Changing a minibinder against a DUF2493 domain-containing protein

Target, a DUF2493 domain-containing protein from Hyphomicrobiales: MDIGHGNGVERVAVVGSRERLDRHAVEAAIAALPAGTIVVSGGCRGVDSWAADAARARGLPVTELLPDLGGVRSRGEASRRYHERNQQVVDAADRVIAFVAPSRKGGTEDTIRRAQRAGKPVQIA

Starting binder: PPSDDKIKEALEIIFDTAEANGMEIEGVEPNLKTPNPFLRARAYRLVGGKRIPYIIEVKFSKEDQ

In silico complex, binder last:
């Protein structure tokens, strides 16, 4: 029952490119997490969703952080809300597992840069 | 829920529609965590100093979820 004595709880963000199709790699990464790990997800289809699903199947807690698009009046406002969500994902995590594509473009790369800027470990998968 | 790509496409449709028709967007009202998800935007056009209201709504098919 008393596993980790309150200081063993780790928060791991799992993010990835929509170009990644290897669901099993994401499931394996989740299976390797310590018991009680909190999985942080941005709620995107693909890697984010596979990670959240796998975490829930293991009984790991999931924190899902979606962009708040309410009230946006312009493309710029919408873009800022997506970037805010990426920052929230990094803020909520102790480390990041990022499933990158060869292109190294997109929202996953933005999240990686934010994590590096915050001094948080990033595991490139 | 619809993918981020589909949501971004729907936002572009809303903004493009408003621009093409001389409308100003007052705000987008997402409803994405339901069986019938949609984005709704309240908009208006100024005609002779009067605000003529419009709704732009993009609904997602179940195949997009």
């Amino acid at each position: 029952m008393d596993i980790g004595h309150g200081n063993g709880v780790e928060r791991v963000a799992v993010v990835g490119s929509r170009e990644r199709l290897d669901r099993h790699a994401v499931e394996a990464a989740i299976a390797a997490l310590p018991a009680g790990t909190i999985v942080v997800s941005g709620g995107c289809r693909g890697v984010d969703s596979w990670a959240a699903d796998a975490a829930r199947a293991r009984g790991l807690p999931v924190t899902e952080l979606l962009p708040d698009l309410g009230g946006v009046r312009s493309r710029g406002e919408a873009s800022r809300r997506y970037h805010e969500r990426n920052q929230q994902v990094v803020d909520a995590a102790d480390r990041v597992i990022a499933f990158v594509a060869p292109s190294r473009k997109g929202g996953t790369e933005d999240t990686i840069r934010r994590a590096q800027r915050a001094g948080k470990p990033v595991q490139i998968a | 829920p619809p993918s981020d790509d589909k949501i971004k496409e729907a936002l572009e449709i809303i903004f493009d529609t408003a621009e093409a028709n001389g409308m100003e967007i007052e705000g987008v009202e997402p409803n994405l965590k339901t069986p019938n998800p949609f984005l709704r935007a309240r908009a208006y056009r100024l005609v002779g100093g009067k605000r003529i209201p419009y709704i732009i709504e993009v609904k997602f098919s179940k195949e997009d979820q």

All structures, and all effects of changes on binding, were computed rather than measured.

1. The first mutant changed the binder's S to E at position 3 and E to Q at position 12. Predicted target engagement was comparable to the start, which remained the current lead. Loop residue E3 added a salt bridge to target R45, while Q12 in the helix gave up one to target R75, so the two may have cancelled.

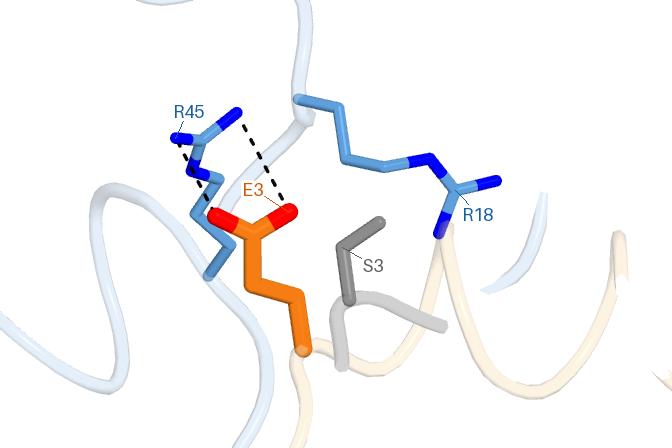
S to E at position 3 near target R18 and R45, with the old side chain gray, the new one orange and target residues blue. Throughout, dashed lines are the polar contacts of just the one model drawn; the description keeps to bonds found in a majority of the models.

2. For F to Y at position 15, E to W at 19 and V to F at 28, the computed effect was strongly unfavorable. Binder F15 had rested against target R73 to R75, E19 had paired with target R75, and V28 had lain along target G71 and V72. The mutant could not be placed reliably, leaving the cause unresolved.

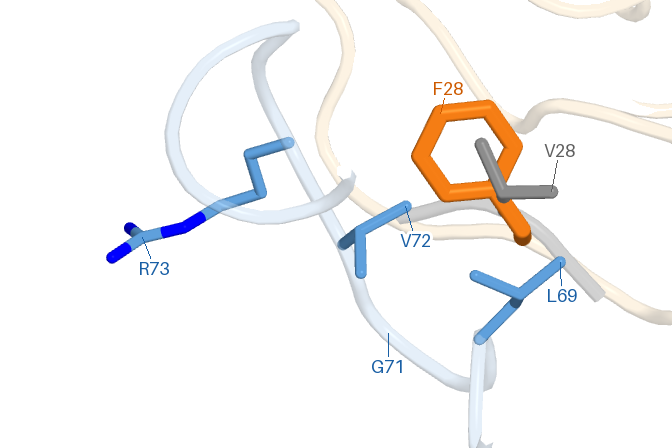
V to F at position 28, laid onto the earlier pose, beside target L69, G71, V72 and R73.

3. As a result of G to N at position 27, K to V at 33 and E to K at 63, much predicted affinity was lost. Binder G27 had only grazed target G71 to R73, K33 had brushed target L66, and E63 had no stable partner. No dependable pose emerged, and those sparse contacts did not explain the loss.

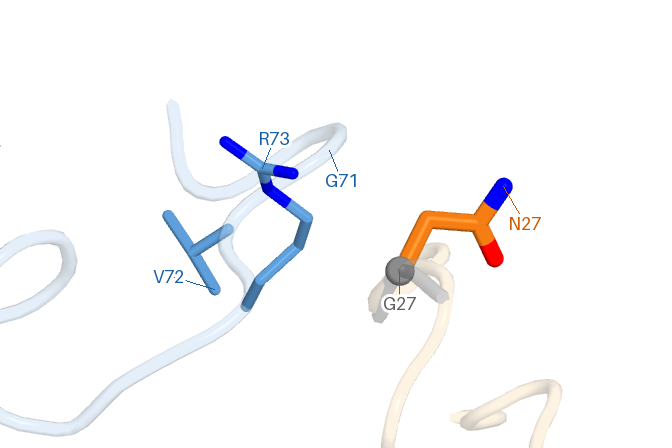
G to N at position 27 beside target G71, V72 and R73.

4. Changing S to Y at position 3, D to E at 4 and D to A at 16 made modelled binding stronger, and this mutant became the current lead. The larger Y3 reached target R18 as well as R45, and E4 kept the salt bridge to target R85. A16 surrendered the bridge to target R75, which was apparently dispensable here.

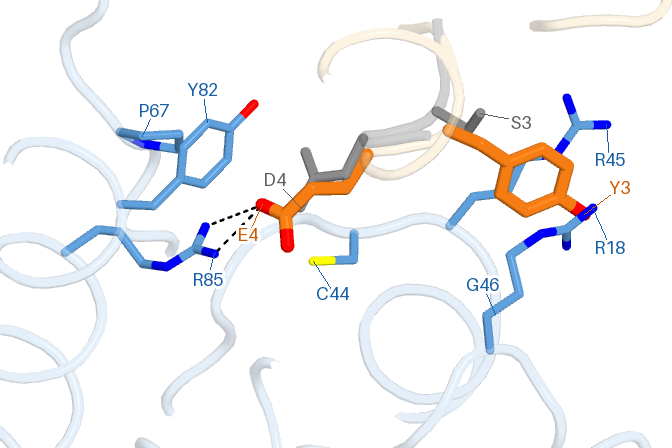
S to Y at position 3 and D to E at 4 among target R18, C44, R45, Y82 and R85.

5. With D to H at position 5, E to M at 12 and E to R at 29, the binder was expected to bind far worse than the current lead. H5 and M12 lost salt bridges to target R18 and R75 respectively, and binder E4 lost its own to target R85. Removing acids plausibly suited this arginine-rich surface poorly.

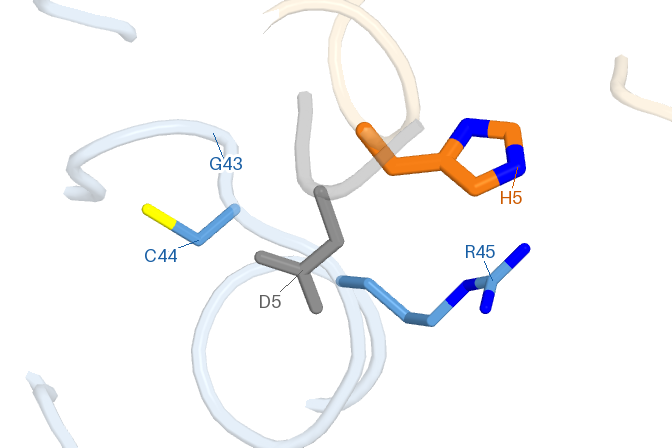
D to H at position 5 near target G43, C44 and R45, with the old binder laid onto the new pose.

6. Changing E to T at position 12 and E to M at 63 lowered predicted affinity sharply. The short, neutral T12 could not keep the salt bridge to target R75, and M63 lost a faint contact with target R45. Reduced negative charge may have mattered, though neither change was isolated.

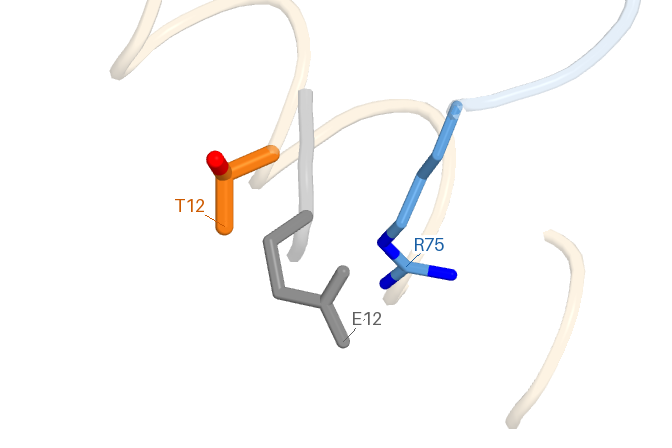
E to T at position 12 beside target R75.

7. After Y to S at position 3, G to D at 27 and G to D at 48, computed engagement was reduced relative to the current lead. S3 kept target R45 but no longer reached R18, D27 leaned on target G71, and D48 found no partner. Losing the aromatic ring was one possible cause.

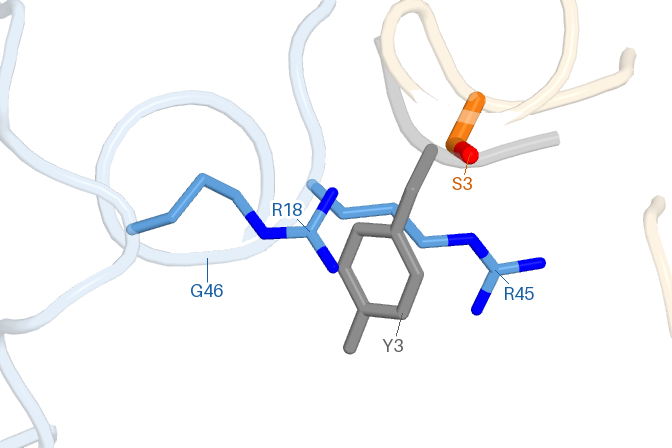
Y to S at position 3 near target R18, R45 and G46.

8. For K to F at position 8, F to Q at 15 and E to D at 26, the predicted effect was very unfavorable. In the binder's helix, K8 had lain against target Y82 and F15 against target R73 to R75. Those contacts may have been needed, but no reliable pose showed what replaced them.

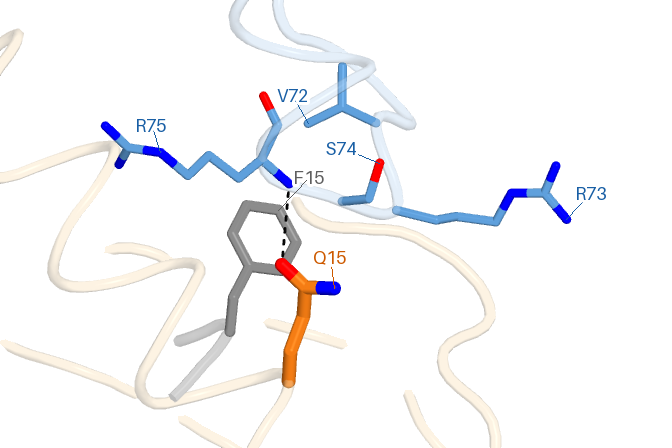
F to Q at position 15 beside target V72, R73, S74 and R75.

9. As a result of E to I at position 4, predicted affinity was gained, and the mutant became the current lead. Near the start of the helix, I4 traded the salt bridge to target R85 for a backbone hydrogen bond with G43 and packing against G43, L66 and P67. Binder D5 also gained a hydrogen bond to the backbone of target R45. A nonpolar side chain probably seated this end of the helix better than an acid.

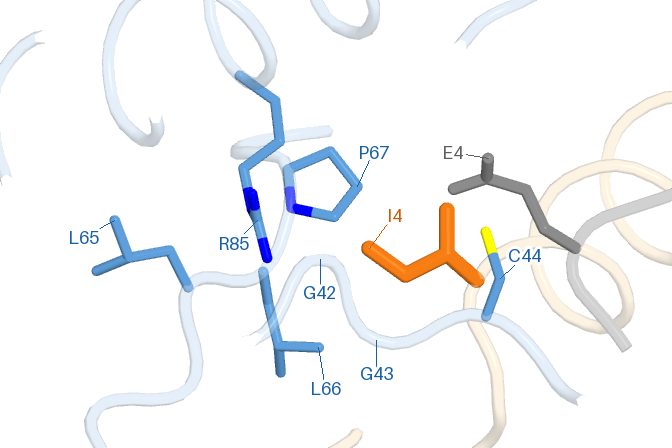
E to I at position 4 among target G43, C44, L66, P67 and R85.

10. Changing Y to S at position 3 alone made modelled binding weaker. In the current lead, Y3 covered target C44, R45 and S49, whereas S3 met only R45. Binder P1 and L32 also left target L66, suggesting that the ring helped steady the wider interface.

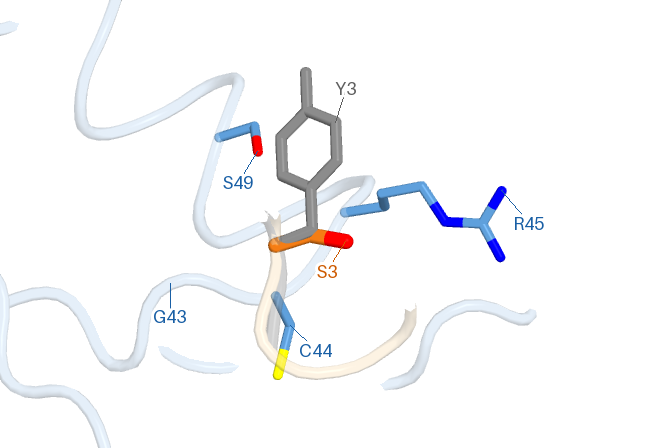
Y to S at position 3 near target G43, C44, R45 and S49.

11. With Y to R at position 3 and I to F at 4, the binder was expected to bind worse. F4 kept the backbone bond to target G43 and reached C44, Y82 and R85, but binder R3 touched only target R45. The missing tyrosine could have explained the decline, so phenylalanine's own effect stayed uncertain.

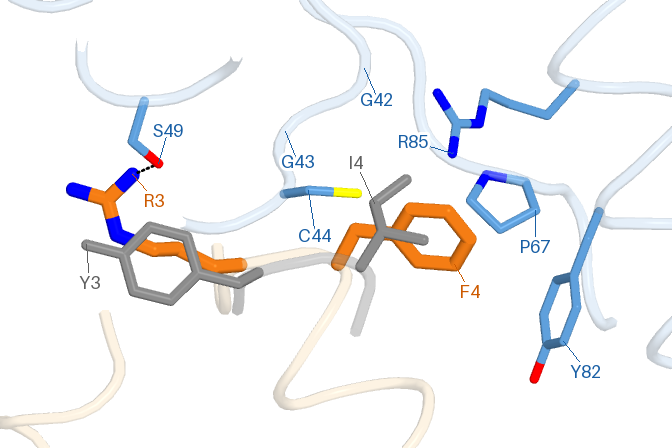
Y to R at position 3 and I to F at 4 among target G43, C44, S49, Y82 and R85.

12. Changing Y to S at position 3, I to E at 4 and G to D at 27 lowered computed affinity greatly. S3 lost target C44 and S49, while E4 regained the bridge to target R85 but lost the backbone bond to G43. Both reversals agreed with the single changes at these positions.

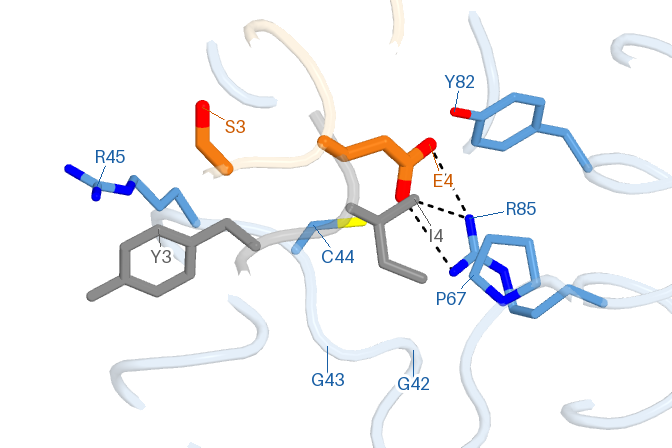
Y to S at position 3 and I to E at 4 among target G43, C44, R45, Y82 and R85.

13. After I to V at position 25 and V to L at 28, predicted engagement improved, making this mutant the current lead. On the binder's strand, V25 still touched target R73. L28 kept the backbone bonds to target G71 and V72 and also reached L69, perhaps filling that nonpolar patch better. Elsewhere, binder I4 gained contacts with target Y82 and R85 and lost P67.

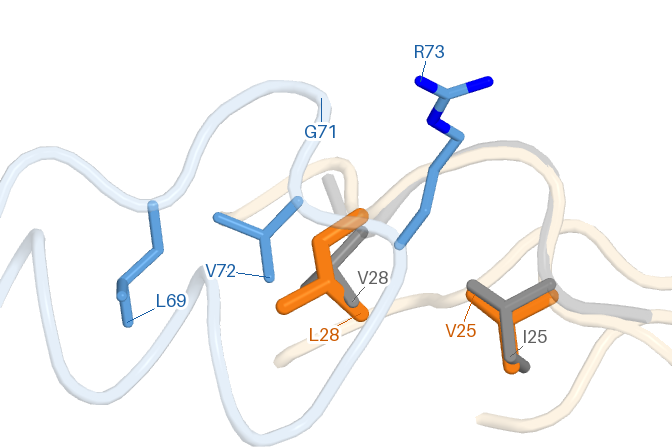
I to V at position 25 and V to L at 28 beside target L69, G71, V72 and R73.

14. For D to P at position 5, E to K at 9 and L to I at 28, the computed effect was heavily unfavorable. Binder D5 had formed salt bridges with target R18 and R45, and E9 with target R45. No trustworthy pose resulted, but proline removed one charge and lysine reversed the other, which could have disrupted that network.

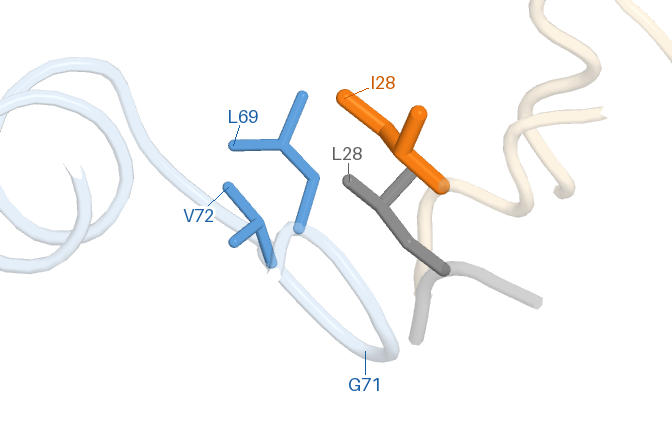
L to I at position 28 beside target L69, G71 and V72.

15. As a result of I to E at position 4, A to D at 16 and L to V at 28, predicted affinity fell steeply. Salt bridges to target R85 and R75 returned, but the bond to target G43 and position 28's contact with target L69 disappeared. The added charge pairs apparently could not replace close fit.

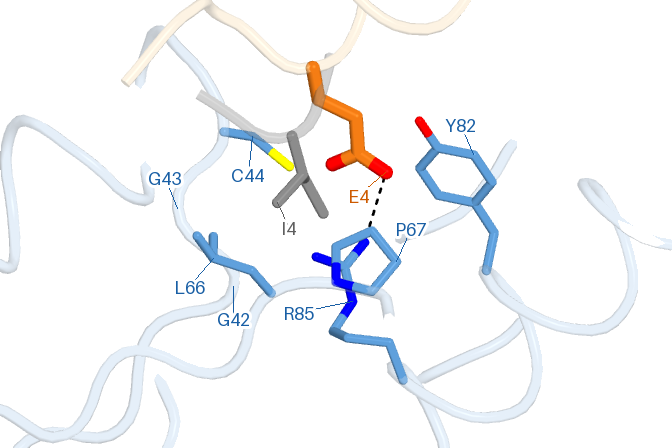
I to E at position 4 among target G43, C44, Y82 and R85.

16. Changing I to V at position 4 and D to A at 5 made modelled binding much weaker. The smaller V4 no longer met target C44, Y82 or R85. A5 lost the bridges to target R18 and R45 and took over the backbone bond to G43, suggesting that the helix had slipped.

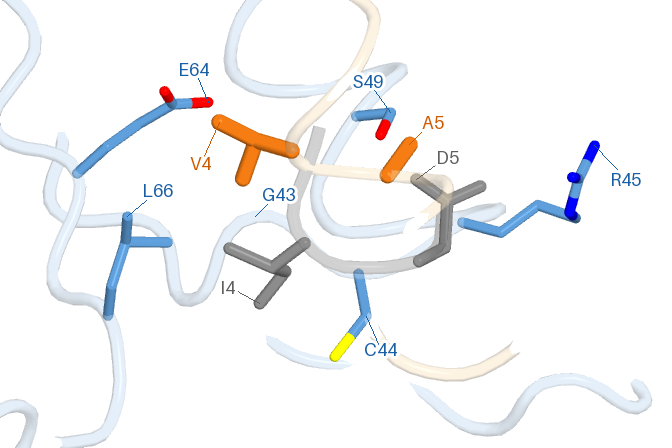
I to V at position 4 and D to A at 5 near target G43, R45 and L66, with the old binder laid onto the new pose.

17. With G to F at position 27, the binder was expected to bind far worse. Where glycine had only skimmed the target, F27 formed backbone bonds with target G71 and V72. Binder L28 lost its bond to target G71 and its contact with L69, and V25 left target R73. The new side chain seemed to shift the strand out of register.

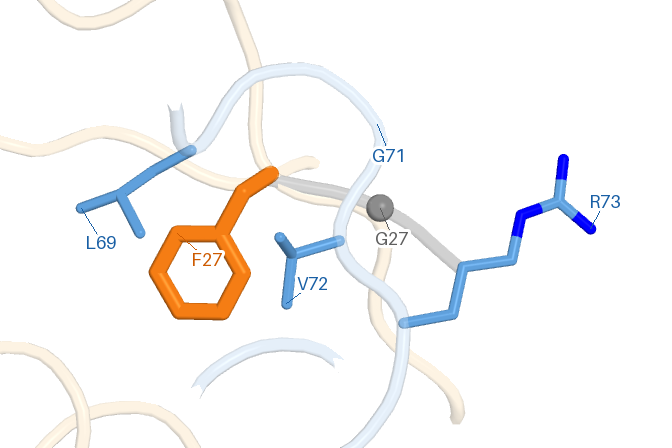
G to F at position 27 beside target L69, G71, V72 and R73.

The best design was mutant 13, predicted to bind far better than the start. It carried Y3, I4, A16, V25 and L28.

Final binder: PPYIDKIKEALEIIFATAEANGMEVEGLEPNLKTPNPFLRARAYRLVGGKRIPYIIEVKFSKEDQ

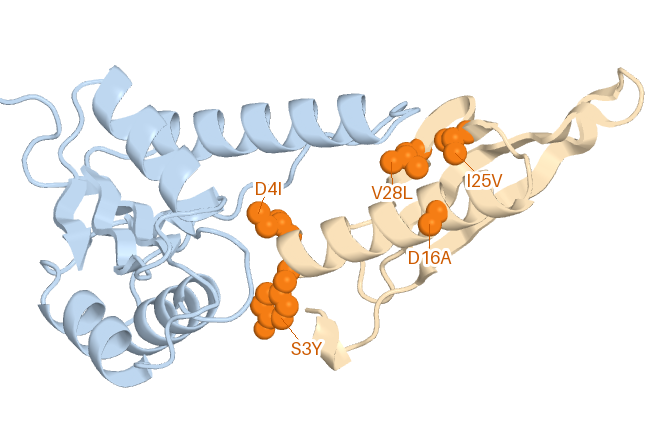
The final complex, with the target pale blue, the binder pale orange and side chains that differ from the start as orange spheres.

The predictions favored a binder held at two main places. Near the start of the helix, they favored tyrosine at position 3 against target C44, R45 and S49, and isoleucine at 4 against target G43 and Y82. On the strand, they favored leucine at 28, introduced together with valine at 25, reaching target L69 while its backbone paired with G71 and V72. Binder K8, L11 and F15 supplied packing between these places, and acids at 5, 9, 12 and 19 faced target R18, R45 and R75, although their individual value was never isolated.

The clearest choices to avoid in the predictions were serine at position 3, glutamate at 4 and phenylalanine at 27, where every mutant lacking glycine fared worse. Removing acids often accompanied predicted losses, but the salt bridges from positions 4 and 16 were expendable.